The target is an LpdD-like chaperone-like domain-containing protein from an unclassified member of candidate division NC10. Its binding site is a largely helical surface, with a hydrophobic patch bordered by charged residues and loops.

Target sequence: MQFEFDAGAGRHRVWGTAFVSQEGLAVNLVGGDVPHIGAVAISIPRPSRADARRRSATTSVFALLGHKEDELARPFAASLAQALGRTTVVVAGVHIRRAGPGDIAKVFENAGRAVETIIARVKAPSRDR

Starting 63-residue minibinder: MITVKELIKKLKEKGYRVIRFGDGKDSNIYHIFKGNKRVAYLDAPNDLYLVTEEDKEVLKLLN

Computed backbone of the complex, before any changes:
């Protein structure tokens, strides 16, 4: 299964593609003023150490261009891995030049909506094929 | 001990912006913003991570 997602508008818009394999999820996440590759995160679901009945995730991140994309890529991958129980790779390129008050928070808000969209589409009943 | 719901309510009352990643069931990652800066995030219910030491107010709400 492969699909596109989109959340928000203007300079705060995030969009991209999701590819769903048997036990994996790959996401290309872009947005802001200049779409690019800024960080790559991988998150691997595991039982919580505090409570094995609950799902957690171990996340690793490479920041290619700076700290901002890793601050987004890490939780984006972690939330998907936790919610879906899938190893999740996120390639993120979301940057706002000269961010003013509230710009970063608006991007995170839209990214959260994108996470919800991806979760809903992956959990939806698949068509017979 | 304060619940995650009560903590989020107190943060909003103190003027923090709180943004959730996840489905509200199997994943709840809350990003806590003061203005345009993310100062903490909570991988609920177990882990709180401070992005800056200057915002000790967030820590006080856990007590």
């Amino acid at each position: 299964m492969q699909f596109e997602f989109d959340a928000g508008a203007g300079r705060h818009r995030v969009w991209g593609t999701a590819f769903v394999s048997q036990e994996g999820l790959a996401v290309n996440l872009v947005g802001g003023d200049v779409p690019h590759i800024g960080a790559v995160a991988i998150s691997i679901p595991r039982p919580s150490r505090a409570d094995a009945r609950r799902r957690s995730a171990t996340t690793s991140v490479f920041a290619l261009l700076g700290h901002k994309e890793d601050e987004l890529a890490r939780p984006f991958a972690a939330s998907l891995a936790q919610a879906l129980g899938r190893t999740t790779v996120v390639v993120a390129g979301v940057h706002i030049r000269r961010a003013g008050p509230g710009d970063i928070a608006k991007v995170f808000e839209n990214a959260g909506r994108a996470v919800e969209t991806i979760i809903a589409r992956v959990k939806a009943p698949s068509r017979d094929r | 001990m304060i619940t995650v719901k009560e903590l989020i309510k107190k943060l909003k009352e103190k003027g923090y912006r709180v943004i959730r990643f996840g489905d509200g069931k199997d994943s709840n990652i809350y990003h806590i913003f003061k203005g345009n800066k993310r100062v903490a995030y909570l991988d609920a219910p177990n882990d709180l991570y401070l992005v800056t030491e200057e915002d000790k107010e967030v820590l006080k709400l856990l007590n």

Every structure and outcome here is computed, and no binding has been measured. Each step changes the binder and is compared with the parent sequence, the best design up to that point.

## Step 1: F21Y/Y41F

On the binder's first strand, Phe21 nestles among the target's Leu72, Pro75, Phe76, Phe108, Ala111, Gly112 and Val115. Tyr41, on the third strand, grazes target Arg74. Is F21Y/Y41F predicted to be better, worse or a tie?

Far worse. The model cannot place the binder reliably. Burying a hydroxyl in that oily patch is a plausible cost, though neither swap is tested alone.

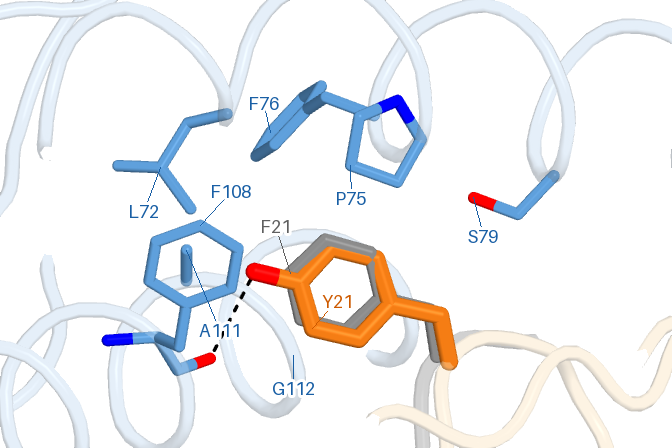
F21Y beside target Leu72, Pro75, Phe76 and Phe108, with the old side chain gray, the new one orange and target residues blue. Each close-up shows one of several predicted models, with close polar atoms joined by dashes; the text follows the consensus of the predictions, so the two can differ.

## Step 2: G22H

The binder's loop residue Gly22 skims target Ser79, Val115, Glu116 and Ile119. Is predicted binding preserved, improved or reduced following G22H?

Greatly reduced. No dependable complex emerges. There may be no room for a ring, or the loop may need glycine's flexibility.

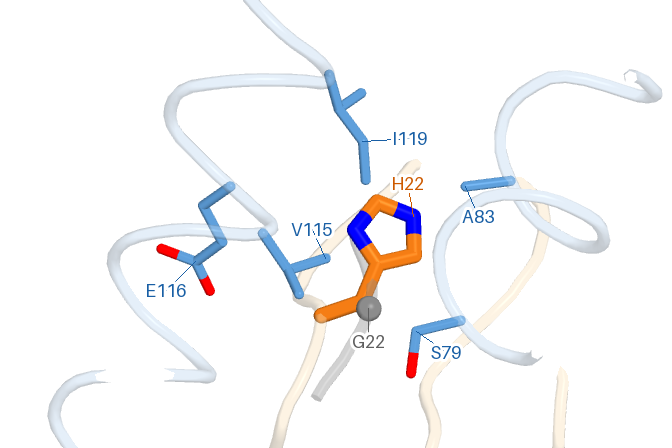
G22H with target Ser79, Val115, Glu116 and Ile119.

## Step 3: I29Y

Ile29, on the binder's second strand, rests against target Pro75, Ala78 and Ser79. Is the modelled effect of I29Y on affinity enhancing, neutral or detrimental?

Enhancing, so Tyr29 enters the parent sequence. It leaves Pro75 but reaches Gln82 and forms a hydrogen bond. This polar link probably helps offset losses elsewhere, including the salt bridge from binder Asp26 to target Lys123.

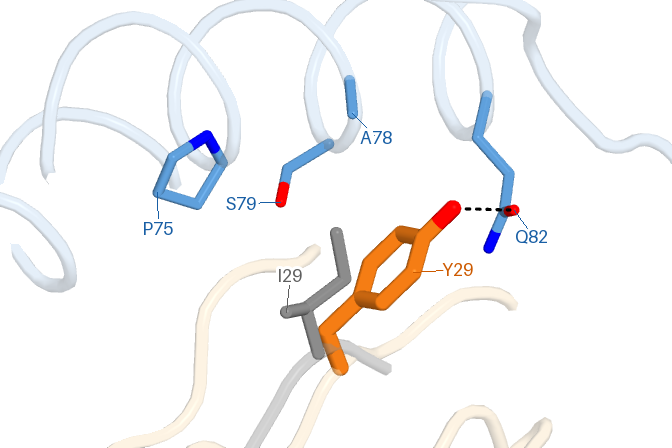
I29Y with target Pro75, Ala78, Ser79 and Gln82.

## Step 4: D43Y

In the parent sequence, third-strand Asp43 forms a salt bridge with target Arg54. Should D43Y be considered a predicted downgrade?

Yes, a downgrade. Tyrosine lies against Arg54 and Gln82 and hydrogen-bonds to the Arg55 backbone. These contacts do not explain the decline, though a bulky ring may suit this polar edge poorly.

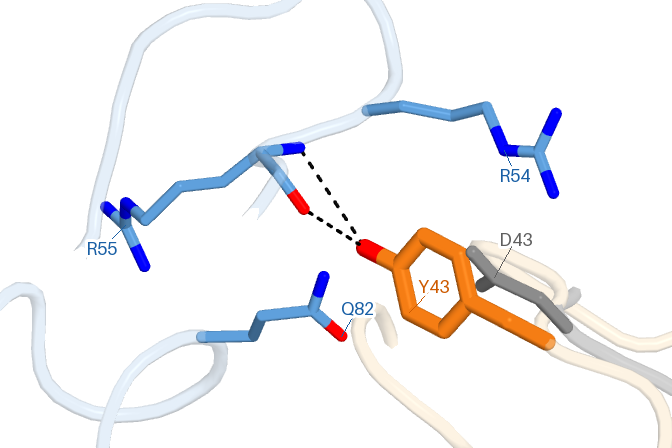
D43Y with target Arg54, Arg55 and Gln82.

## Step 5: R20G

Arg20, on the binder's first strand, pairs with target Glu116. Which tag fits the prediction for R20G: better, worse or tie?

Worse, by a wide margin. Glycine only brushes target Gly112. Losing the salt bridge probably matters, and glycine may also loosen the strand.

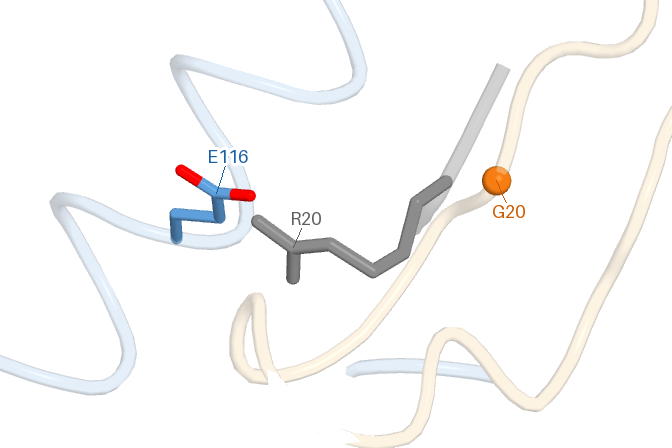
R20G with target Glu116.

## Step 6: F33Y

The binder's second-strand Phe33 leans on target Ala105 and Phe108. Does F33Y preserve, improve or reduce modelled binding?

It sharply reduces it, leaving the binder's position uncertain. The only addition is a hydroxyl, which suggests that this nonpolar spot tolerates extra polarity or length badly.

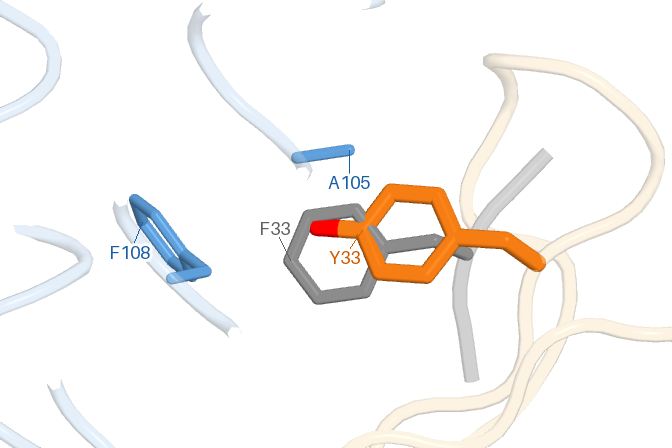
F33Y with target Ala105 and Phe108.

## Step 7: I19F/S27D

The binder's first-strand Ile19 contacts target Ala105, Phe108 and Glu109. Its loop residue Ser27 hydrogen-bonds to target Gln82 and touches Ala83. Is I19F/S27D expected to be enhancing, neutral or detrimental for affinity?

Strongly detrimental. No trustworthy arrangement is found. The ring could crowd the helix, or the new charge could sit badly beside Ala83, but the effects cannot be separated.

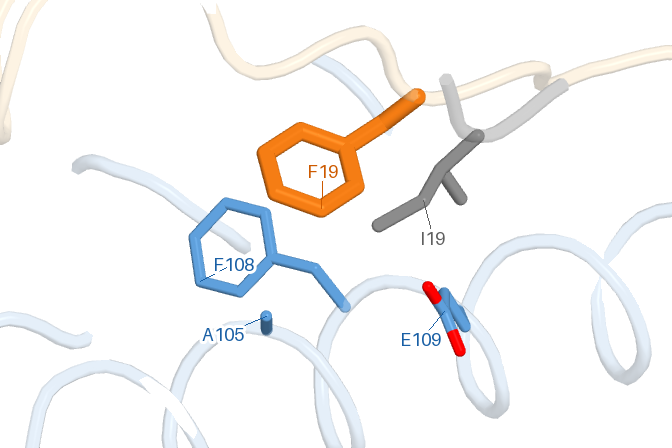
I19F with target Ala105, Phe108 and Glu109.

## Step 8: D23T/Y29E

The binder's loop residue Asp23 touches target Ile119 and pairs with Lys123, while Tyr29 meets target Ala78, Ser79 and Gln82. Is D23T/Y29E a computed downgrade from the parent sequence?

Yes, a large one. Thr23 keeps Ile119 but loses the salt bridge. Glu29 trades tyrosine's contacts for a bridge to target Arg74, which binder Arg38 now also approaches. Lost links and repulsion between the arginines may each contribute.

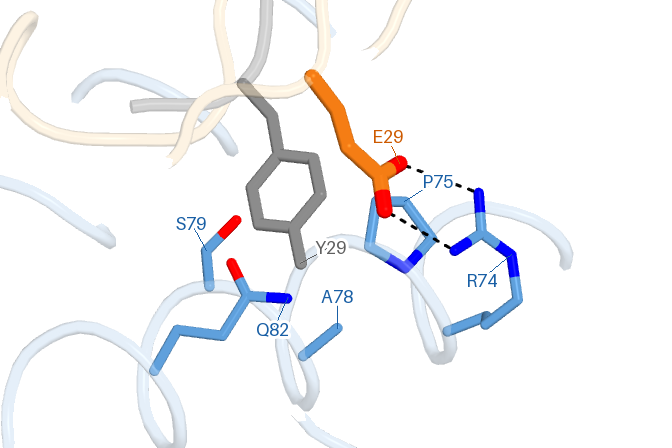
Y29E with target Arg74, Pro75, Ala78, Ser79 and Gln82.

## Step 9: D23Y/F33P

Binder Asp23 meets target Ile119 and Lys123, and binder Phe33 covers target Ala105 and Phe108. Does D23Y/F33P come out better, worse or tied in the prediction?

Much worse, with no convincing docking. Tyrosine removes a charge partner, while proline removes an aromatic contact and tends to disrupt strands. Either could be enough.

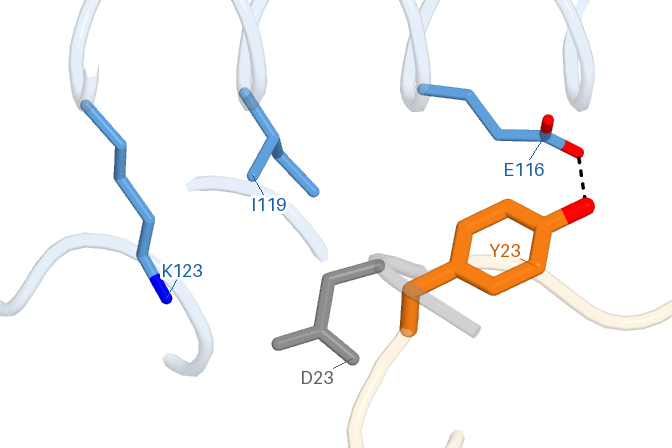
D23Y with target Glu116, Ile119 and Lys123.

## Step 10: S27T

Binder Ser27 hydrogen-bonds to target Gln82 and sits against Ala83. After S27T, is expected binding preserved, improved or reduced?

Reduced. Threonine touches both residues but lacks the hydrogen bond, perhaps because its extra methyl turns the hydroxyl away.

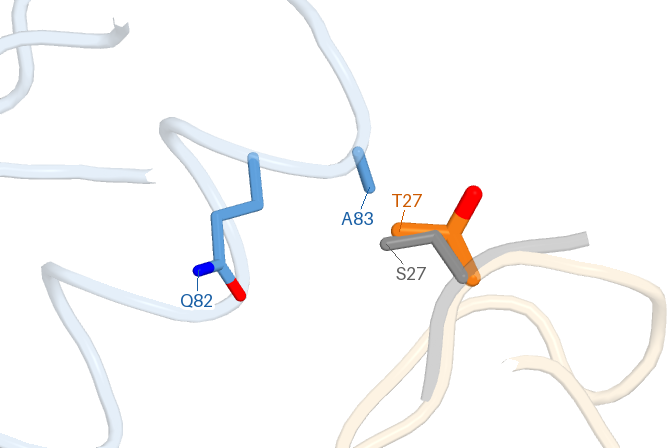
S27T with target Gln82 and Ala83.

## Step 11: D43Q

Binder Asp43 is still paired with target Arg54. How would you classify D43Q for predicted affinity: enhancing, neutral or detrimental?

Enhancing, and Gln43 is carried forward. It makes only glancing contact with Arg54, Arg55 and Gln82, while binder Asp26 regains target Lys123. The benefit may therefore be indirect, and the Asp43 salt bridge appears dispensable.

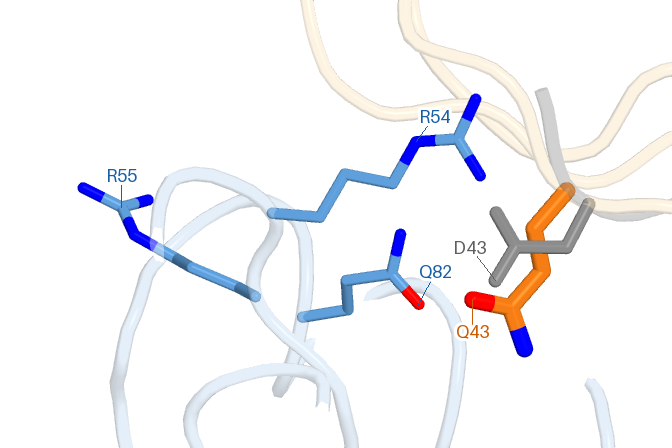
D43Q with target Arg54, Arg55 and Gln82.

## Step 12: Y49Q/N63Q

The binder's loop residue Tyr49 grazes target Asp51, and its terminal Asn63 has no lasting target contact. Would the model count Y49Q/N63Q as a downgrade?

No, essentially a lateral move, and neither swap is kept. Gln49 brushes target Arg53 and Gln63 finds no steady partner, so both positions seem peripheral.

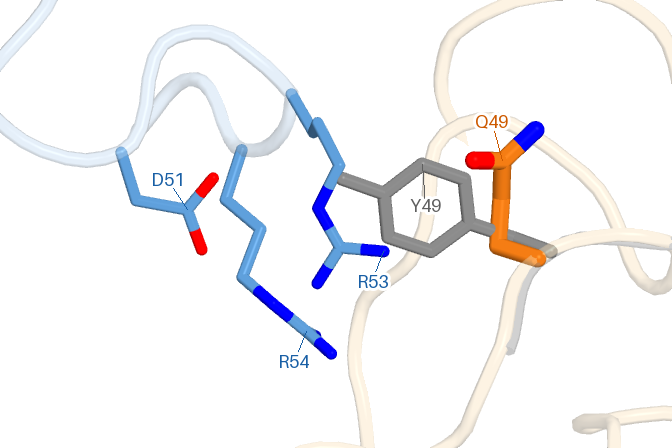
Y49Q with target Asp51, Arg53 and Arg54.

## Step 13: Y49Q

Now only binder Tyr49, lightly touching target Asp51, changes. Is the computed result for Y49Q better, worse or a tie?

A tie, so tyrosine stays. Glutamine again skims Arg53, apparently exchanging one faint contact for another. The previous step thus seems to hide no opposing effects.

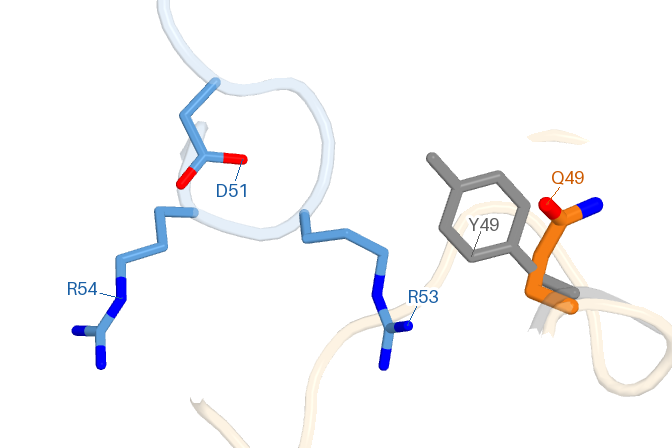
Y49Q with target Asp51, Arg53 and Arg54.

## Step 14: R20H

Binder Arg20 holds its salt bridge to target Glu116. Is modelled binding preserved, improved or reduced with R20H?

Reduced. Histidine merely grazes target Gly112, and the link from binder Asp26 to target Lys123 also disappears. Shorter and mostly uncharged, histidine misses Glu116 as glycine does, suggesting that reach and positive charge matter here.

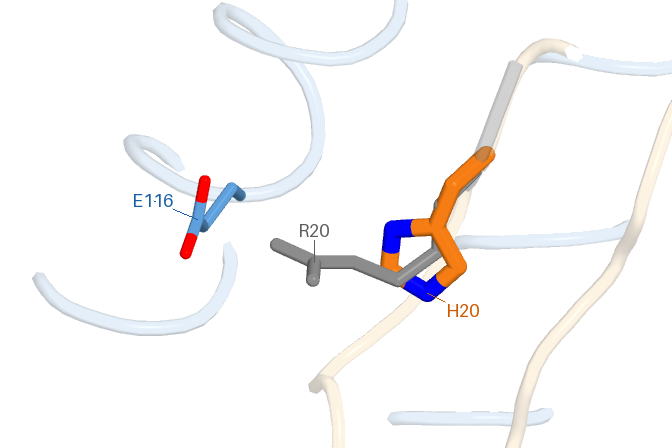
R20H with target Glu116.

## Step 15: L50K

The binder's loop residue Leu50 has no persistent target contact. Is L50K predicted to enhance affinity, be neutral or harm it?

It is about neutral and is not retained. Lysine also stays clear of the target, probably explaining the tie, although binder Gln43 and Tyr49 gain hydrogen bonds to the target's Arg55 backbone and Asp51, respectively.

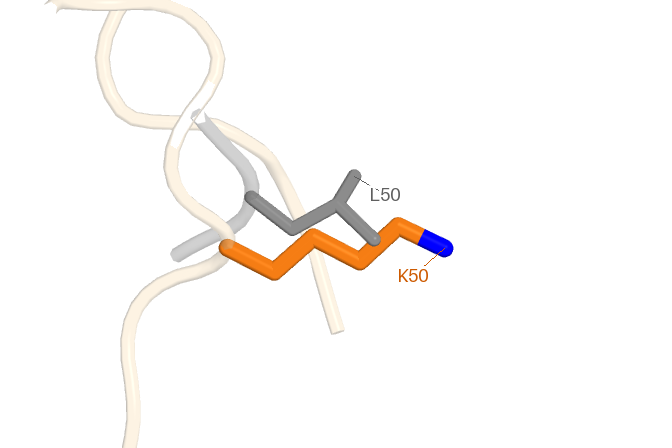
L50K, with no target residue close enough to draw.

## Step 16: Y29T/G35L

Binder Tyr29 lies along target Ala78 and Ser79 and hydrogen-bonds to Gln82. Gly35, in a binder loop, just reaches target Ala105. Is Y29T/G35L an expected downgrade?

No, an upgrade, and both swaps join the parent sequence. Thr29 keeps the Gln82 bond with less bulk, while Leu35 still only grazes Ala105. Binder Ser27 loses its Gln82 bond, but it and Gln43 settle against target Arg55. That adjustment may help, though neither swap can be credited alone.

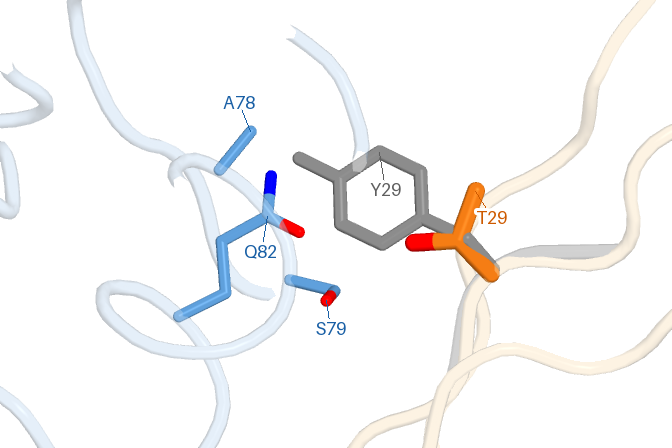
Y29T with target Ala78, Ser79 and Gln82.

## Step 17: I19L

Binder Ile19 fits against target Ala105, Phe108 and Glu109. Would you tag the prediction for I19L better, worse or tie?

Far worse. Leucine loses Ala105, binder Phe21 slips off target Leu72 and Phe108, and binder Asp26 releases target Lys123. Isoleucine's branching close to the backbone probably helps seat the strand.

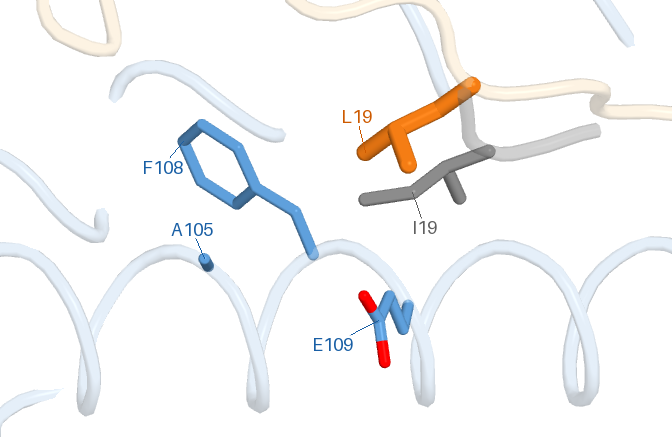
I19L with target Ala105, Phe108 and Glu109.

## What the target wants

The best design overall comes from step 16. It carries Y29T/G35L/D43Q, is predicted to be far better than the start, and has a confidently modelled interface.

Final sequence: MITVKELIKKLKEKGYRVIRFGDGKDSNTYHIFKLNKRVAYLQAPNDLYLVTEEDKEVLKLLN

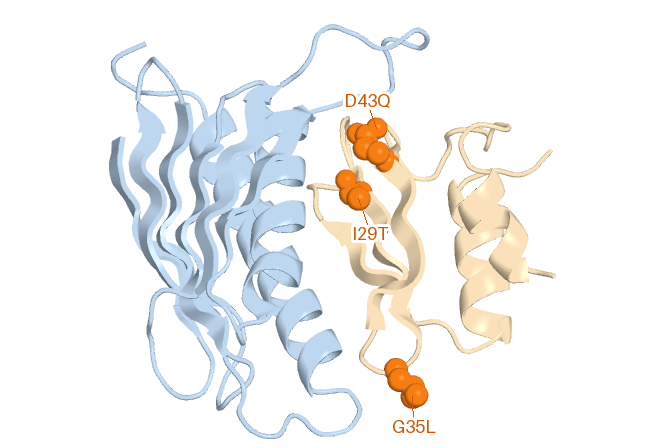
The final complex, with the target pale blue, the binder pale orange and side chains that differ from the start as orange spheres.

The predictions favor a precisely shaped nonpolar core on the binder: Phe21 in the patch between target Phe76 and Phe108, Ile19 and Phe33 over target Ala105 and Phe108, and tiny Gly22 alongside. Around it, the favored design pairs binder Arg20 with target Glu116, Arg17 with Glu109, and Asp23 and Asp26 with Lys123, although Arg17 and Asp26 are never varied.

At the polar edge, the predictions favor serine at binder position 27, a neutral side chain at 29 that hydrogen-bonds to target Gln82, and glutamine at 43 beside target Arg55. Binder positions 49, 50 and 63 tolerate the swaps tried. The changes to avoid are added hydroxyls or altered shapes in the core, bulk at 22, tyrosine at 43 and loss of the long positive side chain at 20.